Interviewer: This site on glutaredoxin mixes acidic side chains with hydrophobic patches and exposed backbone. How does a nanobody cover such a surface while compensating the polar groups for the water they lose?

The target sequence is: MNTIVLYTNGGQESDRCRDLLISLNGEFLEYQLDEDFNDRQFRSEFGERAEYPQVAVGYEHIGGLKETLHYLKEEGLI

The starting nanobody is: EVQLLESGGGEVQPGGSLRLSCAASGFTFSRKVMSWYRQAPGKQREWVSVIFTTGSTRYAESVKGRFTISRDNAKNTLYLQMSSLRAEDTAVYYCAKPGFGPDTIYSGINYYWGQGTLVTVKP

Modelled complex:
């Protein structure tokens, strides 16, 4: 299984996505805005209009909280 | 600034045990995946073990059953308990934190590294 990567800021949606992954005992990496990356790097990776948080699996961009829930359901993890 | 400082290396006989520690600072330790890598003389650095924020752990096949990774988030410290040591475990052991990028835990690309601690298992 490819590694789940979570990109967060200090917002509530980021906290909810983290809590979701923790609740599933998920194996994931977390990168935090202004600790692990800056906004320019985020925009370069996810696009100028991207919103926090973002989840990636391997090299595939999954999306935010809703897209992550959909991904997890399709994979049988929830 | 990310800082990682390994300690606990030394010389042991085959079958012996050592406990490595890594003092971490400059980041939110409790929210980060942490790993151990090692580099034997003349070899490329290789992944040894990883511990996730949930407490889940994984090990390279060569060390499964002999090494145990753990963490103490209150002390910002990562540990590696090594037992049943063999000559092929001789290496410099590195504490590692992933840096920004899509690369996986196992590749070691864009990682922050400590200075390493030498483990020597006598023949």
């Amino acid at each position: 299984m490819n590694t789940i990567v979570l990109y967060t800021n200090g917002g509530q949606e980021s906290d909810r996505c983290r809590d979701l992954l923790i609740s599933l005992n998920g194996e994931f990496l977390e990168y935090q805005l202004d600790e692990d990356f800056n906004d320019r790097q985020f925009r370069s990776e996810f696009g100028e209009r991207a919103e926090y948080p973002q989840v990636a699996v391997g090299y595939e961009h999954i999306g935010g909280l809703k897209e992550t829930l959909h991904y997890l359901k399709e994979e049988g993890l929830i | 600034e990310v800082q990682l400082l390994e300690s606990g290396g030394g010389e042991v006989q085959p079958g012996g045990s050592l406990r490595l520690s890594c003092a971490a600072s400059g980041f939110t330790f409790s929210r980060k995946v942490m790993s151990w890598y090692r580099q034997a003389p003349g070899k490329q650095r290789e992944w040894v073990s990883v511990i996730f924020t949930t407490g889940s752990t994984r090990y390279a096949e060569s060390v499964k059953g002999r090494f145990t990774i753990s963490r103490d988030n209150a002390k910002n410290t990562l540990y590696l308990q090594m037992s049943s040591l063999r000559a092929e475990d001789t290496a410099v052991y590195y504490c590692a934190k992933p840096g920004f990028g899509p690369d996986t835990i196992y590749s070691g690309i864009n990682y922050y590294w400590g200075q390493g601690t030498l483990v020597t298992v006598k023949p």

Designer: We can follow that through single edits to the binder, each made on the running best. All structures and binding outcomes here are computed predictions, not measurements. Numbering is sequential along each chain, with no antibody scheme.

Interviewer: The first round is R to S at position 31, in CDR1. The arginine lies against the target's R18, a like charge.

Designer: Predicted binding is about the same, so the starting design stays. Serine only grazes the target's Q32, and binder F27 loses contact with target E35. Relief from repulsion may be offset by lost packing.

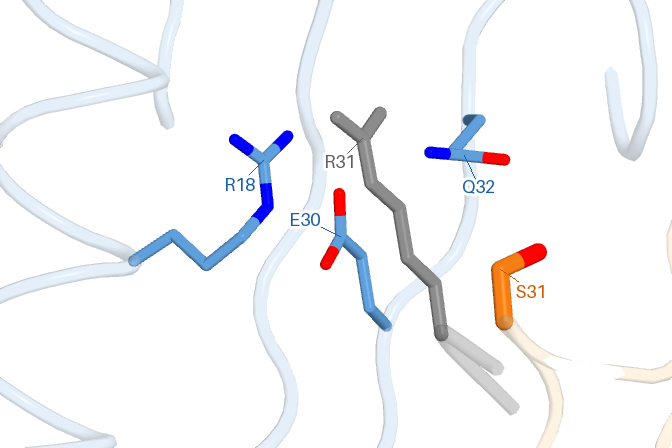
R to S at position 31, with the old side chain gray, the new one orange, and target residues R18, E30 and Q32 blue. Throughout, dashed lines are the polar contacts of just the one model drawn; a bond that most other predictions lack is treated as absent in the text.

Interviewer: What about P to S at position 102, in CDR3? The proline rests on the target's Y59.

Designer: That is predicted to bind more tightly and becomes the running best. S102 makes a backbone hydrogen bond to target Y31, while binder D103 settles against Y59. Serine has the backbone NH that proline lacks, which probably permits the bond.

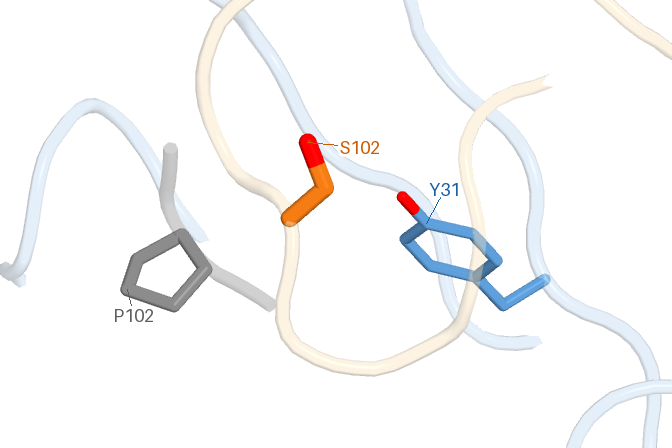
P to S at position 102 beside target Y31, with the old binder laid onto the new pose.

Interviewer: Then G to K at position 99, where the glycine's backbone hydrogen-bonds to target Y31?

Designer: It is a better predicted binder, and the edit is kept. Lysine makes the same bond, so the contacts don't explain the gain. Positive charge may suit this acidic surface, or replacing glycine may steady CDR3.

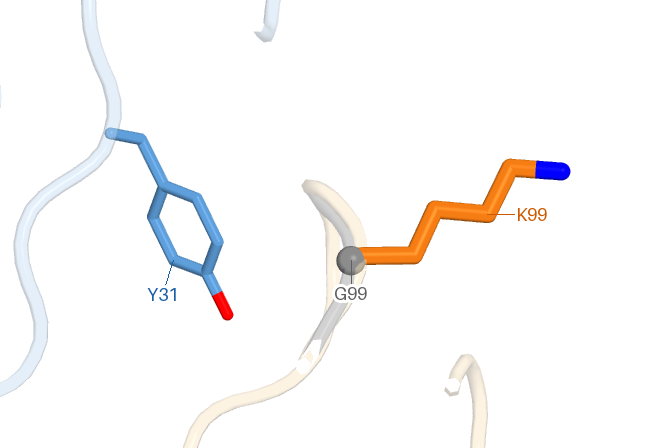
G to K at position 99, with target Y31.

Interviewer: In CDR1, T to D at position 28? The threonine hydrogen-bonds to target E35 through backbone and side chain.

Designer: This one is predicted to bind more weakly and is dropped. Of those bonds, only the backbone one survives. Aspartate replaces a hydroxyl donor with a negative charge, which E35 probably repels.

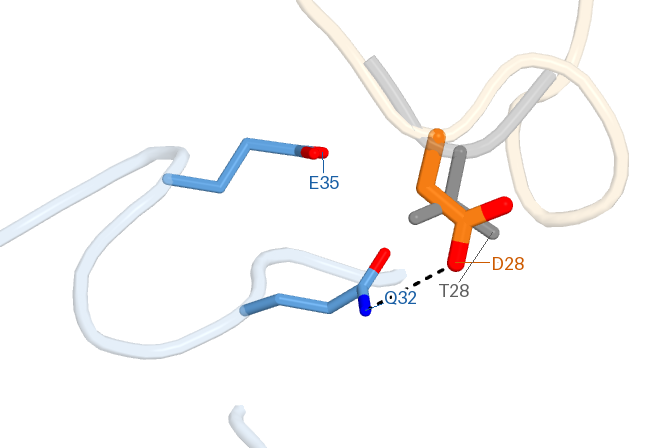
T to D at position 28, with target Q32 and E35.

Interviewer: How about R to D at position 31? The arginine now touches target E30 as well as R18.

Designer: It is a poorer predicted binder, so arginine stays. Aspartate just brushes target Q32, and the pose shifts: CDR2 gains contacts, but binder K32 loses its salt bridge to target E35. Since serine is tolerated here, the likely trouble is an added acid near the target's own.

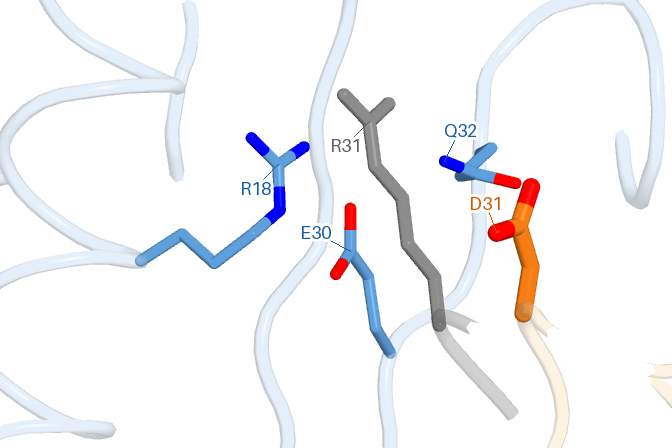
R to D at position 31, with target R18, E30 and Q32.

Interviewer: Next is D to H at position 103, in CDR3. The aspartate has only glancing contact with target T3, V5, L29, G58 and Y59.

Designer: The design is predicted to bind far more tightly and becomes the running best. H103 lies against target V5 and Y59, hydrogen-bonds to Y7 and the backbone of G58, and bonds to T3 through its own backbone. A flat ring with polar nitrogens seems well matched to a hydrophobic patch bordered by hydrogen-bonding groups.

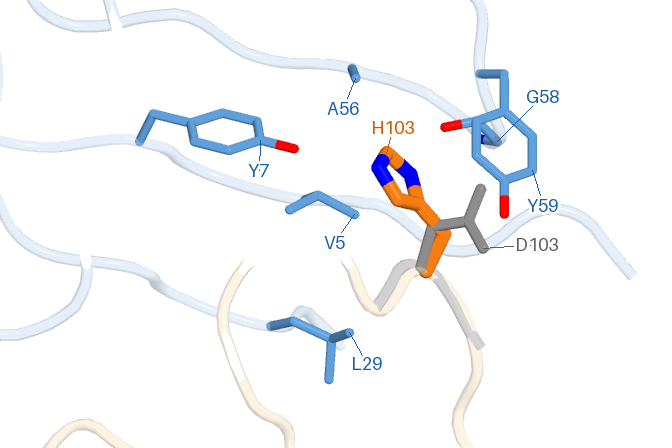
D to H at position 103, with target V5, Y7, L29, A56, G58 and Y59.

Interviewer: And K to I at position 32? This CDR1 lysine forms salt bridges with target E35 and D36, and hydrogen-bonds to Q32 and the backbone of E30.

Designer: Predicted binding is weaker, and lysine stays. Isoleucine scarcely reaches E30 and D36, while binder F27 and T28 lose contacts with E35. The lysine's charged tip probably holds CDR1 against the acidic loop, which a hydrocarbon cannot do.

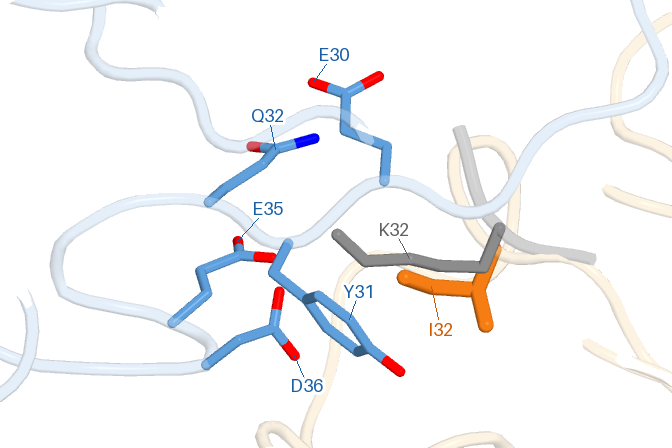
K to I at position 32, with target E30, Y31, Q32, E35 and D36.

Interviewer: What of T to V at position 104, where the threonine lightly touches target T3 and L29?

Designer: Valine gives a poorer predicted binder and is set aside. It has no lasting target contact, and binder P98 and F100 lose their packing on target L29 and D36, respectively. The side chains are similar in size, so the hydroxyl may help shape CDR3.

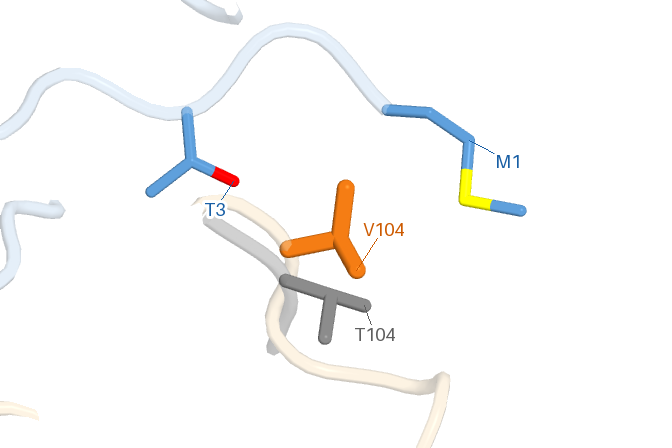
T to V at position 104, with target M1 and T3.

Interviewer: This round is P to E at position 98. The proline sits against target L29 and Y31.

Designer: It is predicted to bind far more weakly, so proline remains. Glutamate still touches L29, but hydrogen bonds from binder K32, S102 and H103 to target E30, Y31 and Y7, respectively, disappear. Proline likely braces the loop, and a carboxylate is ill suited to that hydrophobic contact.

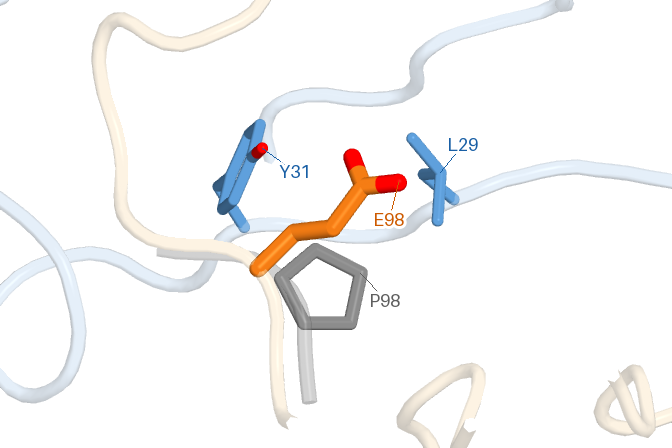
P to E at position 98, with target L29 and Y31.

Interviewer: What about S to P at position 102, restoring the starting residue? The serine's backbone bonds to target Y31.

Designer: The result is a far poorer predicted binder, and serine stays. Proline loses that bond and merely skims target Q41 and E45, while CDR1 loses contacts with target E30. This supports the idea that the position needs a free backbone NH.

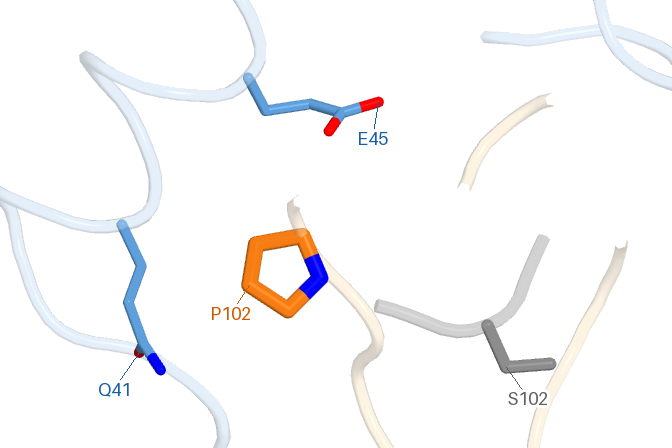
S to P at position 102 near target Q41 and E45, with the old binder laid onto the new pose.

Interviewer: In CDR2, T to S at position 53? The threonine hardly reaches target I22.

Designer: Predicted binding is essentially unchanged, and the running best stands. Serine grazes target F28, and binder T54 trades packing on target N25 for a bond to the backbone of G26. The lost methyl group apparently contributes little.

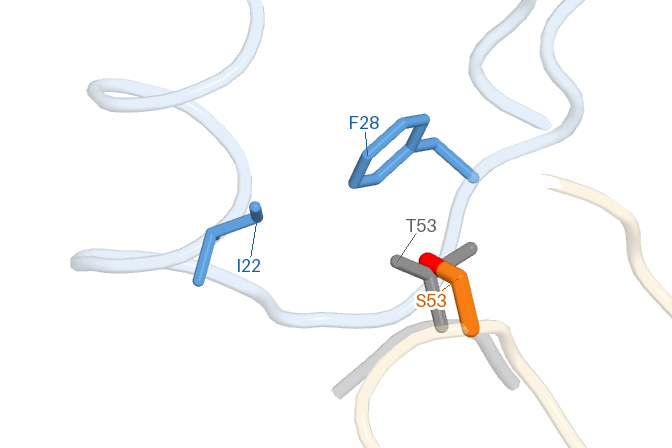
T to S at position 53, with target I22 and F28.

Interviewer: Now K to F at position 99, where the lysine has its backbone bond to target Y31.

Designer: That is predicted to bind more weakly, so lysine is retained. The bond persists, but binder R31 leaves target R18 and E30 for Q32, and binder F27 leaves E35. Glycine, lysine and phenylalanine all make the bond, so lysine's advantage may lie in its charge.

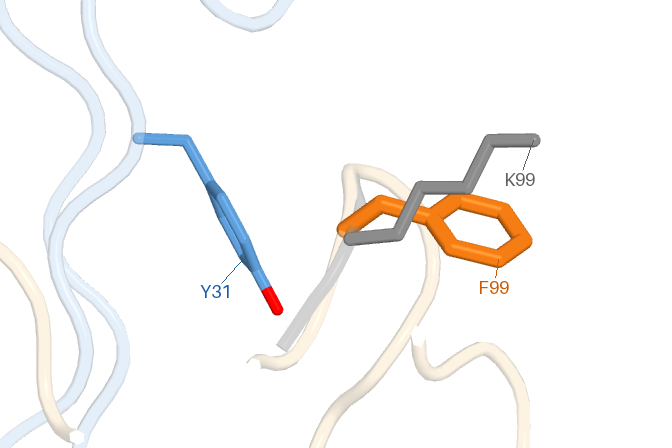
K to F at position 99, with target Y31.

Interviewer: And R to L at position 58? This CDR2 arginine forms a salt bridge with target E27.

Designer: Leucine makes a poorer predicted binder and is not kept. It finds no stable contact with the target, presumably being too short and nonpolar to engage the carboxylate.

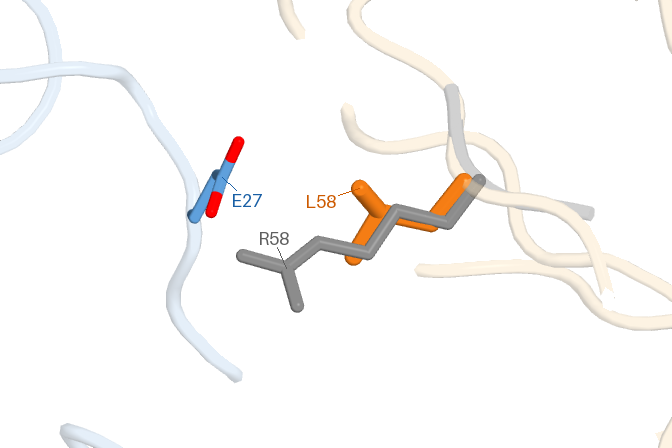
R to L at position 58, with target E27.

Interviewer: How does F to A at position 100 fare? The ring nestles among target Y7, Y31, D36, F37 and Q41.

Designer: It is predicted to bind far more weakly, and phenylalanine stays. Alanine only brushes Y31 and D36. The pose shifts, and although binder I105 reaches target F46, binder K99 and S102 lose their backbone bonds to Y31. The ring probably anchors CDR3 in this aromatic cluster.

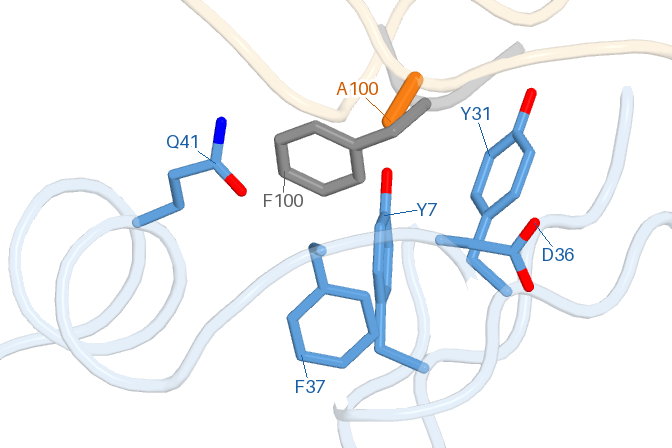
F to A at position 100, with target Y7, Y31, D36, F37 and Q41.

Interviewer: Beside it, G to S at position 101? The glycine makes faint contact with target Y31.

Designer: This is a far poorer predicted binder, so glycine remains. Serine has no consistent target contact, and the contacts don't explain so large a drop. The loop may need a backbone conformation that only glycine adopts easily.

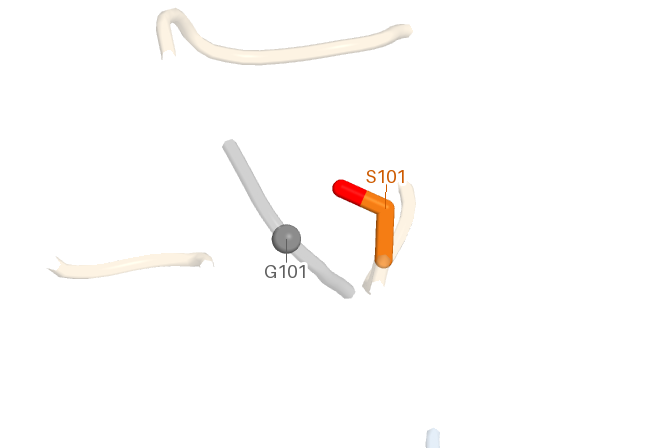
G to S at position 101, with no target residue close enough to be drawn.

Interviewer: What about R to Y at position 58, where the arginine pairs with target E27?

Designer: It is predicted to bind about as tightly, and arginine stays. Tyrosine lies against E27 and hydrogen-bonds to it, while binder S56 loses its own bond there. Taken with leucine, this suggests that E27 wants a polar partner with reach, charged or not.

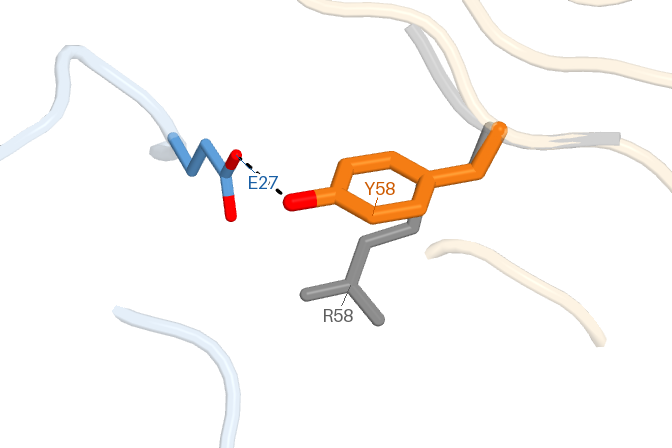
R to Y at position 58, with target E27.

Interviewer: And V to I at position 33, in CDR1, where the valine rests on target L29?

Designer: Predicted binding holds level, so valine is kept. Isoleucine also rests on L29, but binder I105 loses its contact there. The extra carbon may simply exchange one contact for another.

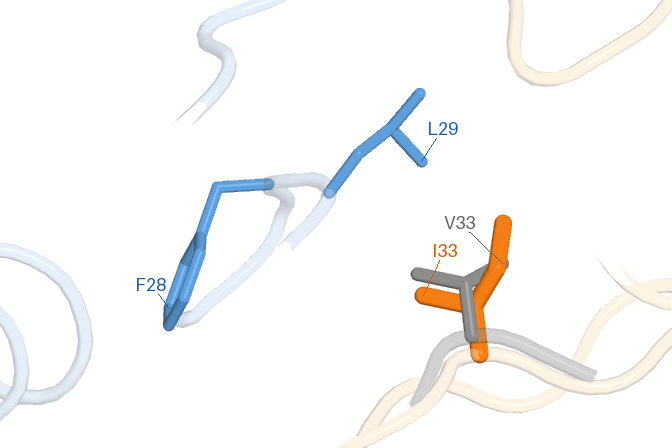
V to I at position 33, with target F28 and L29.

Interviewer: Which design is best overall?

Designer: The one carrying P to S at position 102, G to K at position 99 and D to H at position 103, all in CDR3. It is predicted to bind far more tightly than the start, with a confidently modelled interface.

Its sequence is: EVQLLESGGGEVQPGGSLRLSCAASGFTFSRKVMSWYRQAPGKQREWVSVIFTTGSTRYAESVKGRFTISRDNAKNTLYLQMSSLRAEDTAVYYCAKPKFGSHTIYSGINYYWGQGTLVTVKP

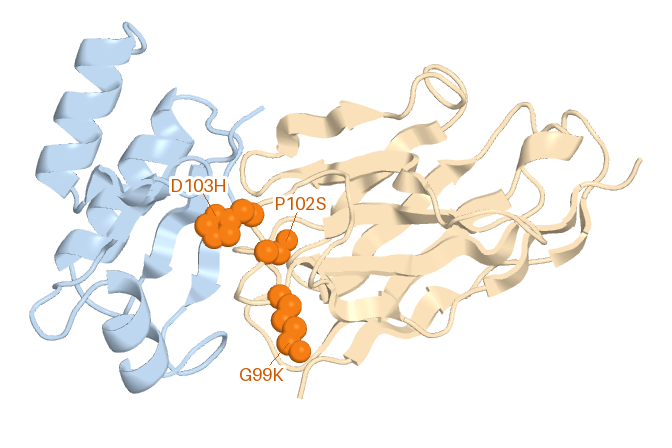
The whole final complex, with the target pale blue, the binder pale orange, and side chains that differ from the start as orange spheres.

Interviewer: So what does this target want from a binder?

Designer: The predictions favor an interface carried by CDR3, with an aromatic ring at binder position 100 and a ring that can hydrogen-bond at 103. Around them, they favor proline at 98, lysine at 99, glycine at 101 and threonine at 104, with backbone bonds from 99 and 102 to target Y31.

They also favor partners for the target's acids: lysine at binder position 32 for E35 and D36, a hydroxyl at 28 for E35, and a long hydrogen-bond donor at 58 for E27. Binder positions 33 and 53 tolerate conservative edits, and 31 accepts serine. The predictions argue against acids at 28, 31, 98 and 103, purely hydrophobic replacements at 32, 58, 99 and 104, a small residue at 100, serine at 101 and proline at 102.